# Side-chain swaps in a minibinder for a LAGLIDADG homing endonuclease

The target is a homing endonuclease LAGLIDADG domain-containing protein from core chlorophytes, or possibly one domain of it.

Target sequence: MIQPGEKIPQEVLEQLQEANKRFSKHKKFQLYLQDLRNIFKITPVAVSTESKLYLAGFIGGEGLLNVSAKKQDSAAMGLVLDPEFSITQHMNGVGTLYLALEVFQTGRLSYKAQSNATLVFRIDNRQSLQEKVLPYIRNYVFPYCSEALKIRVVQFQNLLNLFDQKAHLRFDSFTNEILPIWHAMRKQIGQSNQTLPDLISAQNYVRDFLKKKNNFKS

Starting binder sequence: DDDDDDSSSDVFRLLRRALRLARRLSREYGDYDIFYNGLQGIAYAIAHGKLPPSRYDSFLNFLIREVRRHYPNNPDAAEKYIRLFRRFFRALRR

Backbone model:
């Protein structure tokens, strides 16, 4: 446990980075959990109804369903949208982030760059979001959450369903169905994107990208 | 009904008080609202009748374990949170 305002100890940061490298290479989730317990001195926690309801309070307050957008020439529409679920917490509260790993049986813990000691639990695998995160939120968080979070869950679910339908590979569905959801979710939390500042800019970028692509191939 | 409205008002008042105290303790001990956030879910479930009194003891015991795990070397912080949680669940049983 560190004092308020202190930075994450360098040894802990290096151990976390090494544990994440091992997990990326070997994909052994239970060994990853063991590494995290050793790094942060976490006593193993049995998942129970009590622990799931406690975590649900955290998610109602600190959980973030988000979609980022970035330009990428290798993407079919020139844009990559990355849906994710995250919880941020100071490292003294790592036990709750570890509980999220145990409850979801997926995800990753990382250090938030340029913070003093903020850790991030993150899930960005779309199958895990569909099969583990959204069902948990509907069952344990939805009955207790704000109307704003309920709306965001519906928007996020619709976005994931559109990805499952391959809508992101078609111009009409990407620009008329997917991008509006991304824009609405960004506006709801006041999130800015300097390279794609509004919906029309994103739609025009995709249109112009495809025109360049078609002209090159012709 | 009026009786349901009066009961909900008393529960909401208890919930607001408990959450306010948890946030004050969070500021005092610098735990970044970790117990305030956890308590919100439980408090909301109680306010909407989704958590039966038969589970109050198991949740109290869970919260006590979490506080002691978080503050193993600060008994003042741990005791204040435990006292808050014990008082809250006692008040709800009435």
């Amino acid at each position: 446990m560190i004092q308020p305002g202190e930075k994450i100890p360098q040894e802990v940061l290096e151990q976390l980075q090494e544990a994440n490298k091992r997990f990326s290479k070997h994909k052994k989730f239970q060994l990853y959990l063991q590494d995290l317990r050793n790094i942060f001195k976490i006593t193993p926690v049995a998942v129970s109804t009590e622990s799931k309801l406690y975590l649900a309070g955290f998610i109602g307050g600190e959980g973030l369903l988000n979609v980022s957008a970035k330009k990428q020439d290798s993407a079919a529409m020139g844009l990559v949208l990355d849906p994710e679920f995250s919880i941020t917490q100071h490292m003294n509260g790592v036990g709750t982030l570890y509980l999220a790993l145990e409850v979801f049986q997926t995800g990753r813990l990382s250090y938030k760059a340029q913070s003093n000691a903020t850790l991030v639990f993150r899930i960005d695998n779309r199958q895990s979001l569909q099969e583990k995160v959204l069902p948990y939120i509907r069952n344990y968080v939805f009955p207790y959450c704000s109307e704003a979070l309920k709306i965001r869950v519906v928007q996020f679910q619709n976005l994931l369903n559109l990805f499952d339908q391959k809508a992101h590979l078609r111009f009409d569905s990407f620009t008329n169905e997917i991008l509006p959801i991304w824009h609405a979710m960004r506006k709801q939390i006041g999130q800015s994107n300097q390279t794609l500042p509004d919906l029309i800019s994103a739609q025009n970028y995709v249109r112009d990208f495809l025109k360049k692509k078609n002209n090159f191939k012709s | 009904d009026d009786d349901d409205d009066d009961s909900s008002s008393d529960v909401f008042r208890l919930l607001r008080r408990a959450l306010r105290l948890a946030r004050r303790l969070s500021r005092e001990y610098g735990d970044y609202d970790i117990f305030y956030n956890g308590l919100q879910g439980i408090a909301y479930a109680i306010a909407h009748g989704k958590l039966p009194p038969s589970r109050y003891d198991s949740f109290l015991n869970f919260l006590i374990r979490e506080v002691r795990r978080h503050y193993p070397n600060n008994p003042d912080a741990a005791e204040k949170y435990i006292r808050l949680f014990r008082r809250f669940f006692r008040a709800l049983r009435r």

All structures and outcomes here are computed predictions, and none has been tested by experiment.

1. The first mutant makes two swaps in the binder, N37K and H70L, and predicted affinity increases. N37, in helix 2, lies against the target's F58 and hydrogen bonds to its E62, while K37 keeps only the F58 contact. In helix 3, H70 touches the target's N92 and hydrogen bonds to its backbone, whereas L70 rests on the target's M1. Lysine's long carbon chain can cover an aromatic ring and leucine suits a methionine, so nonpolar contact may be worth more here than the lost hydrogen bonds. Neither swap can be credited alone, and both enter the baseline.

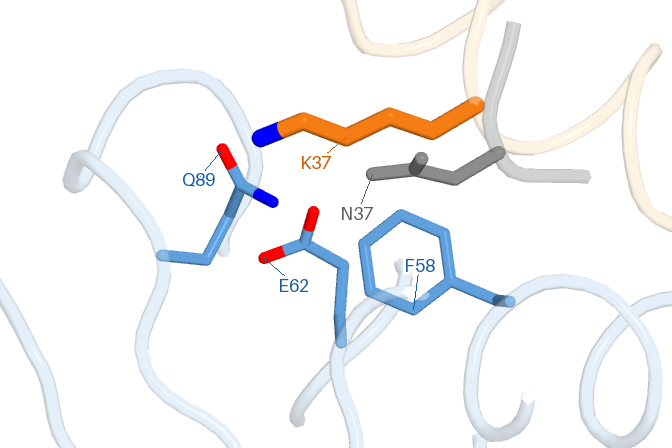
N37K near the target's F58, E62 and Q89, with the old side chain in gray, the new one in orange and target residues in blue. Throughout, dashed lines are the polar contacts of just the one model drawn; some don't hold up in repeat predictions, and the text doesn't count them.

2. With Y44G, K50Y and R69P, predicted affinity decreases sharply. In the baseline, the binder's Y44 and K50 both lean on the target's Y144, and R69 grazes the target's I42, T43 and G95. The mutant has no reliable placement, so its contacts cannot be read. Glycine removes a side chain from the Y144 patch and may loosen helix 2, while proline is likely to disrupt helix 3. The baseline stays.

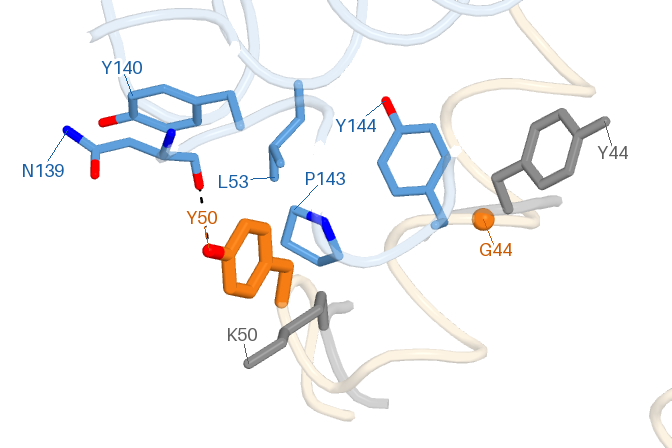
K50Y and Y44G, with the target's L53, Y140, P143 and Y144.

3. The next mutant carries K37R, R55L and L63A. It shows a large decrease in predicted affinity and is dropped. The baseline has K37 on the target's F58, R55 on its T49 and salt bridged to its E50, and L63 on its Y54. Although the new complex is too uncertain to inspect, leucine cannot form that salt bridge, and alanine offers Y54 much less surface. Either could matter, as could the broader tip of arginine at 37.

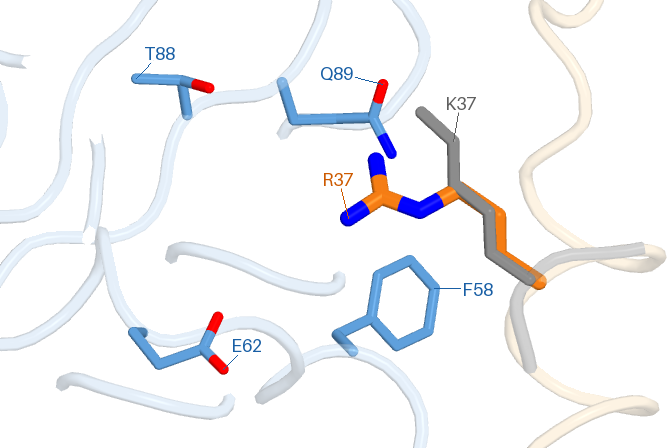
K37R, with the target's F58, E62, T88 and Q89.

4. Pairing G41A with L63A also decreases predicted affinity steeply, so the baseline is unchanged. The binder's G41, in helix 2, just reaches the target's G57, and again the mutant cannot be docked with confidence. Facing glycines let helices approach closely, so even a methyl group might intrude. L63A has now appeared in two heavy losses, which casts suspicion on shortening this contact with the target's Y54 without proving it responsible.

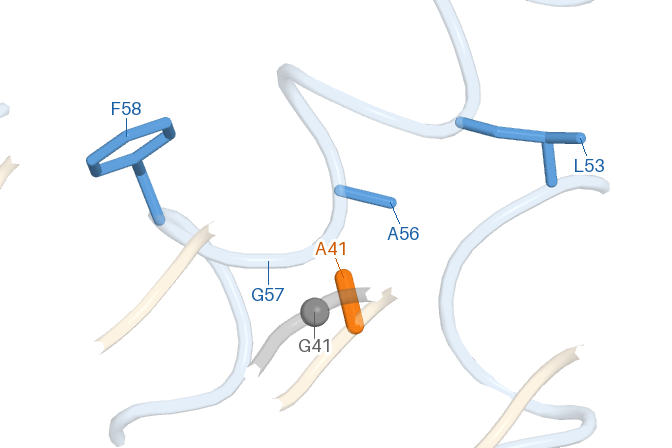
G41A, with the target's L53, A56, G57 and F58.

5. For Y32F, F35A and K37Y together, predicted affinity decreases by a wide margin. In the baseline, the binder's loop residue Y32 touches the target's H90 and hydrogen bonds to its G5 backbone, F35 brushes its Y54, and K37 covers its F58. No dependable pose emerges to show what changes. A rigid ring at 37 may fit less easily than lysine, and alanine at 35 may leave the binder's own fold underpacked. None of these swaps is kept.

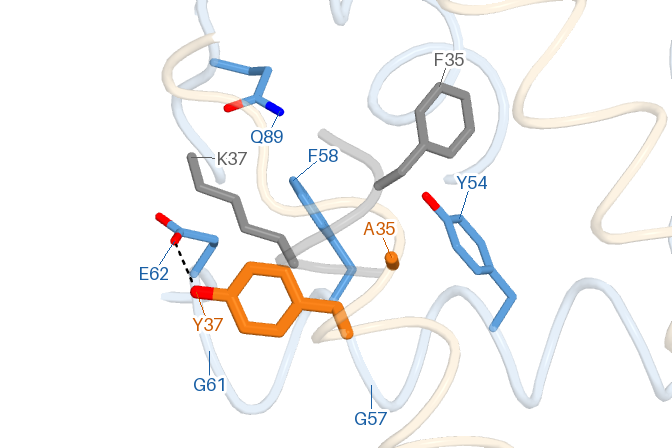
K37Y and F35A, with the target's Y54, F58, E62 and Q89.

6. This mutant combines L39F, Y44M and F59A, and predicted affinity increases greatly. F39 makes light contact with the target's Y54, where L39 has no consistent contact, and M44 takes over from tyrosine against the target's Y144. F59 presses on the target's E50 and L53, but A59 only skims E50. Meanwhile the binder's I42 gains contact with the target's L53 and Y54, and its I34 with the target's N92. One reading is that removing the ring at 59 lets helix 2 settle against the target, though the swaps are not tested separately. All three join the baseline.

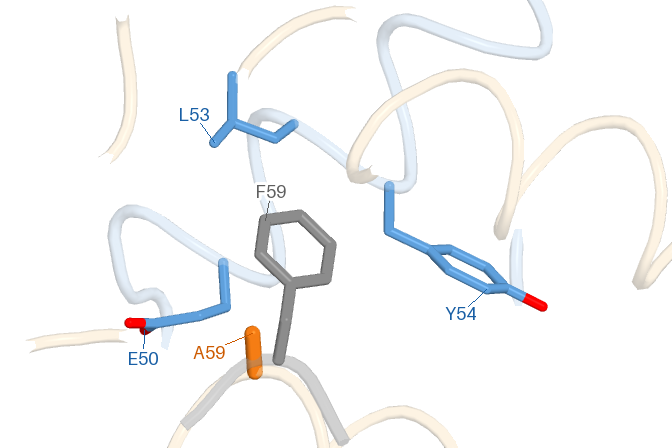
F59A, with the target's E50, L53 and Y54.

7. Swapping in two arginines, G41R and L70R, decreases predicted affinity. G41 lightly touches the target's L53, G57 and Y144, whereas R41 presses against A56, G57 and Y144. R70 has only a faint hold on the target's M1 and N92, which L70 covers. The binder's K37, I42 and L51 gain contacts, but its I34 leaves the target's N92 and G93, and its Y32 loses the bond to G5. Bulk at 41 may shift the binder, and a charged group probably suits M1 less well than leucine. The baseline holds.

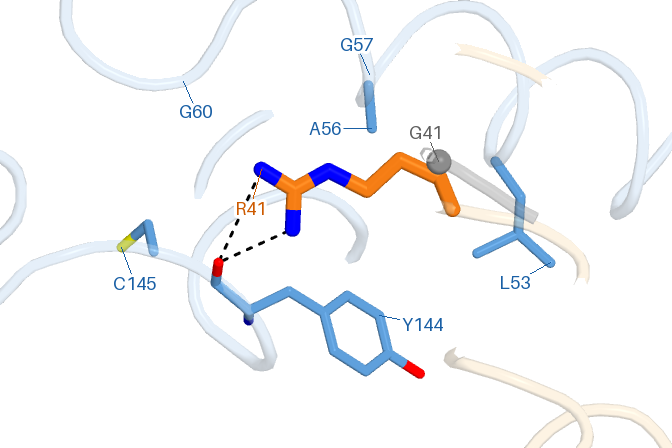
G41R, with the target's L53, A56, G57 and Y144.

8. Y32F, G41A and Y71L come next, giving a large decrease in predicted affinity. Y32 hydrogen bonds to the target's H90 and G5 backbone, while F32 makes no lasting contact. A41 grazes the target's L53, Y54, A56 and G57, and L71 retains little of Y71's contact with the target's M1. The binder's K37 gains the target's G57, but L70 comes away from M1 and N92, and K50 from P143. Losses at both ends suggest that the binder sits differently, perhaps displaced at 41 or less well anchored at M1. The mutant is set aside.

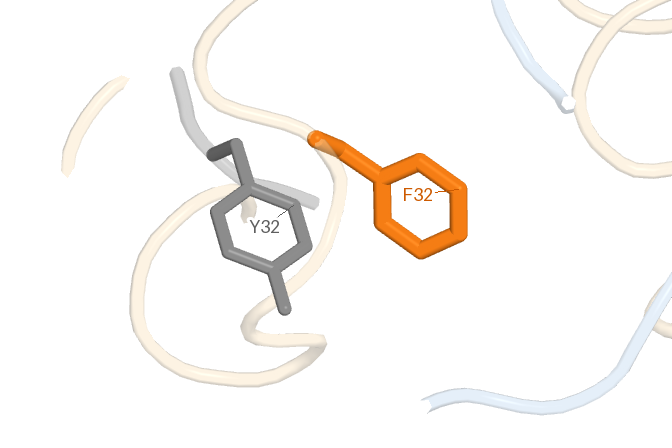
Y32F, with the old binder laid onto the new pose and no target residue close enough to draw.

9. When G38S, F39M and G41N are introduced, predicted affinity decreases markedly, and the baseline is retained. All three baseline residues touch the target lightly: G38 at Y54 and F58, F39 at Y54, and G41 at L53, G57 and Y144. The mutant's position on the target is unresolved. Replacing both glycines plausibly pushes polar groups into a tight, largely nonpolar space where they would struggle to find hydrogen bond partners.

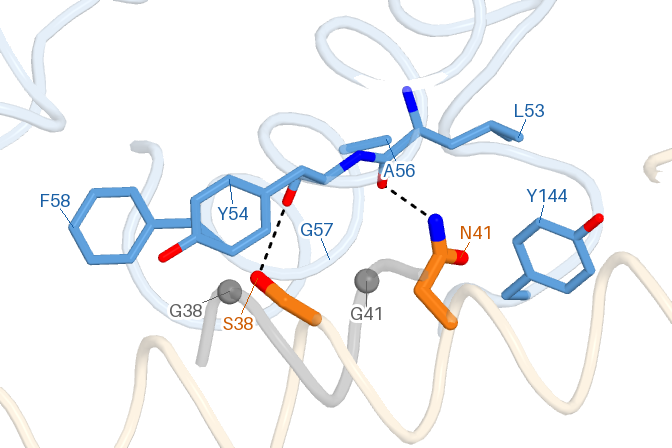
G41N and G38S, with the target's L53, Y54, G57, F58 and Y144.

10. The combination of G30P, R55K and L70A decreases predicted affinity. K55 preserves the salt bridge to the target's E50, but A70 only brushes the target's M1 and no longer reaches N92. P30 loses glycine's faint contact with the target's P4, which the binder's D31 picks up. The binder's Y32 leaves the target's G5 and H90, and I34 trades the target's N92 for F58. A shorter side chain at 70 and a stiffer loop at 30 are both plausible causes. The baseline stands.

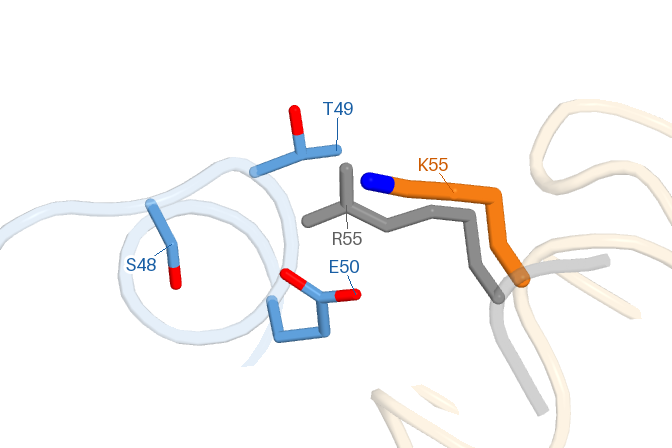
R55K, with the target's S48, T49 and E50.

11. Here the swaps are S8R, F35L and P72A, and predicted affinity increases. Binder positions 8 and 72 have no regular contact with the target before or after, and L35 grazes the target's Y54 just as F35 does. The binder's F62 even loses contact with the target's E50. The contacts therefore do not explain the gain, which might come from within the binder's fold. This mutant becomes the baseline.

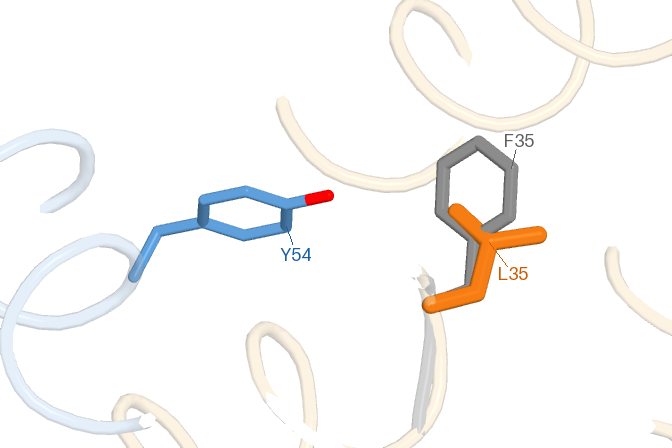
F35L, with the target's Y54.

12. With I42V and F62M, predicted affinity is essentially unchanged. V42 meets the target's L53 and Y54 as isoleucine does. M62 keeps phenylalanine's contacts with the target's S51 and Y54 and exchanges V45 for E50, while the binder's A59 also comes to rest on E50. Both positions appear to accept another nonpolar side chain that covers similar ground. The baseline keeps I42 and F62.

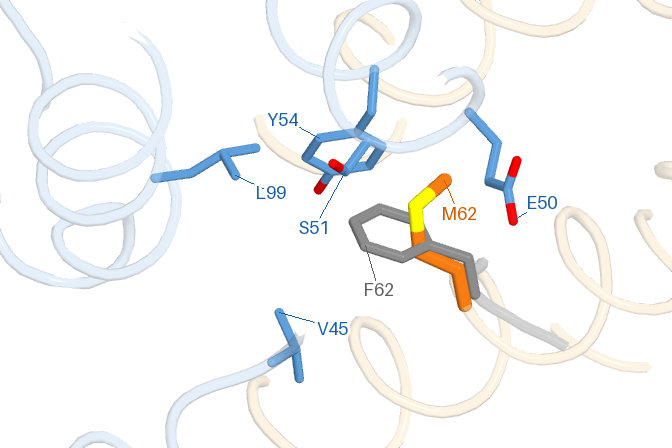
F62M, with the target's V45, E50, S51 and Y54.

13. A mutant bearing L35V and G41D shows a steep decrease in predicted affinity. V35 keeps the light contact with the target's Y54, while D41 presses on the target's L53, A56 and G57. The binder's F62 regains the target's E50, and L70 loses N92. Burying a carboxylate against nonpolar groups is costly, though valine may also weaken helix 2. Alanine, arginine, asparagine and aspartate at 41 have all accompanied losses, pointing to a lack of room as the shared cause. Neither swap is adopted.

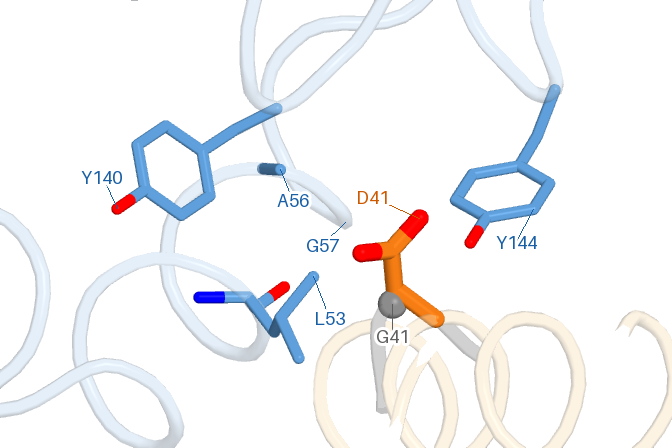
G41D, with the target's L53, A56, G57 and Y144.

14. Y32H, M44L and L51Y leave predicted affinity about level. H32 stays on the target's H90, and L44 stays on its Y144. In the loop after helix 2, Y51 keeps leucine's contact with the target's L53, extends to T49 and E50, and hydrogen bonds to E50. The binder's F62 also reaches E50. These additions bring no net benefit, perhaps because a hydrogen bond near the edge of an interface merely replaces one to water. The baseline remains as it is.

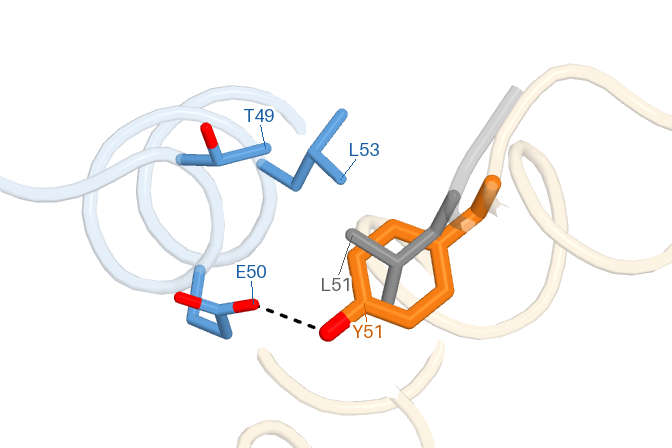
L51Y, with the target's T49, E50 and L53.

15. Under G38W, I42V and R69M, predicted affinity decreases. W38 spreads over the target's Y54, F58, T96 and L99, but V42 now touches only Y54, and M69 grazes the target's M1 in place of T43, V45 and G95. The surrounding contacts rearrange: the binder's H48 hydrogen bonds to the target's P143 backbone, K50 moves from Y144 to L53, L51 moves from L53 to E50, and F62 leaves S51. Since I42V is tolerated in mutant 12, wedging by tryptophan is a likelier explanation, though R69M may contribute. The mutant is not carried forward.

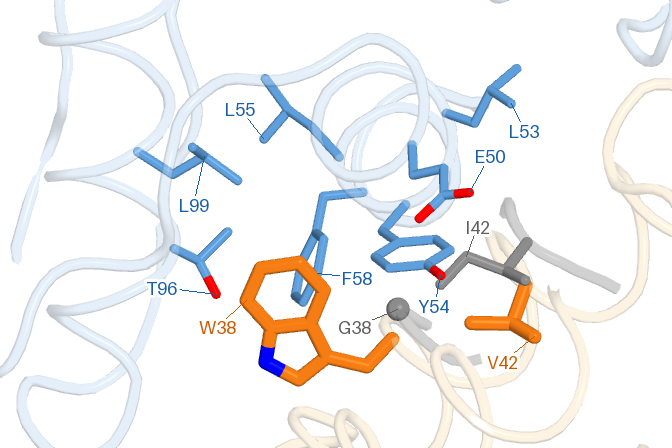
G38W and I42V, with the target's L53, Y54, F58, T96 and L99.

16. D5N and Y32G produce no appreciable change in predicted affinity. Binder position 5 stays clear of the target, and G32 gives up tyrosine's contact with the target's H90. The binder's I34 also loses the target's Q89, and L70 loses N92. The ring at 32 thus seems dispensable in this baseline, which weakens the case for blaming its lost hydroxyl in mutants 5 and 8. The baseline is kept.

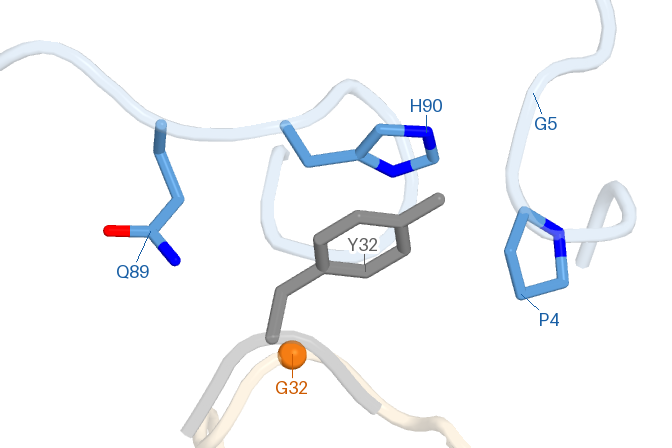
Y32G, with the target's P4, G5, Q89 and H90.

The best design is mutant 11, which carries S8R, F35L, N37K, L39F, Y44M, F59A, H70L and P72A. Its predicted affinity is far above that of the starting binder, and its interface is modelled with confidence.

Final binder sequence: DDDDDDSRSDVFRLLRRALRLARRLSREYGDYDILYKGFQGIAMAIAHGKLPPSRYDSALNFLIREVRRLYANNPDAAEKYIRLFRRFFRALRR

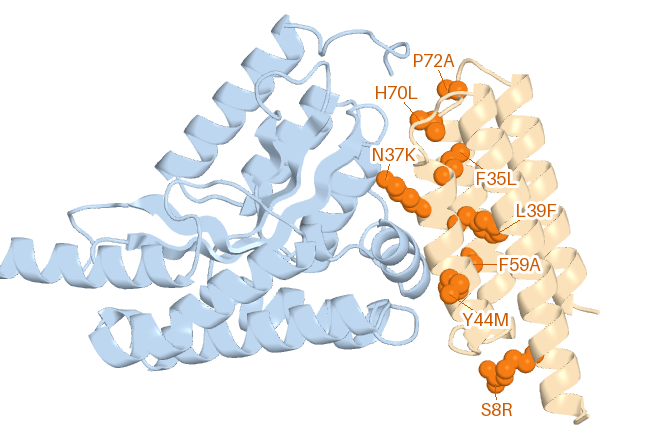
The final complex, with the target in pale blue, the binder in pale orange and side chains that differ from the start as orange spheres.

The predictions favor a close, mostly nonpolar fit along the target helix bearing L53, Y54, G57 and F58, although each preference is inferred from swaps made in groups. The binder covers L53 and Y54 with I42, F62 and L63, helped by A45, L51 and E66. Valine at 42 and methionine at 62 are tolerated together, and the best design pairs alanine at 59 with phenylalanine at 39. The target's Y144 takes methionine or leucine at binder position 44, supported by A45, H48 and K50. At the other end, the predictions favor lysine at 37 against the target's F58 and leucine at 70 against its M1 and N92, with I34 on its Q89, N92 and G93. The best design also keeps R55 paired with the target's E50, while position 32 tolerates histidine or glycine.

Above all, the predictions favor keeping glycine at binder positions 41 and 38, since every mutant that places a side chain at either has lower predicted affinity, even when it adds contacts. They also lean against alanine at 63, alanine or arginine at 70, arginine or tyrosine at 37, and, more tentatively, glycine at 44, leucine at 55 and proline within helix 3.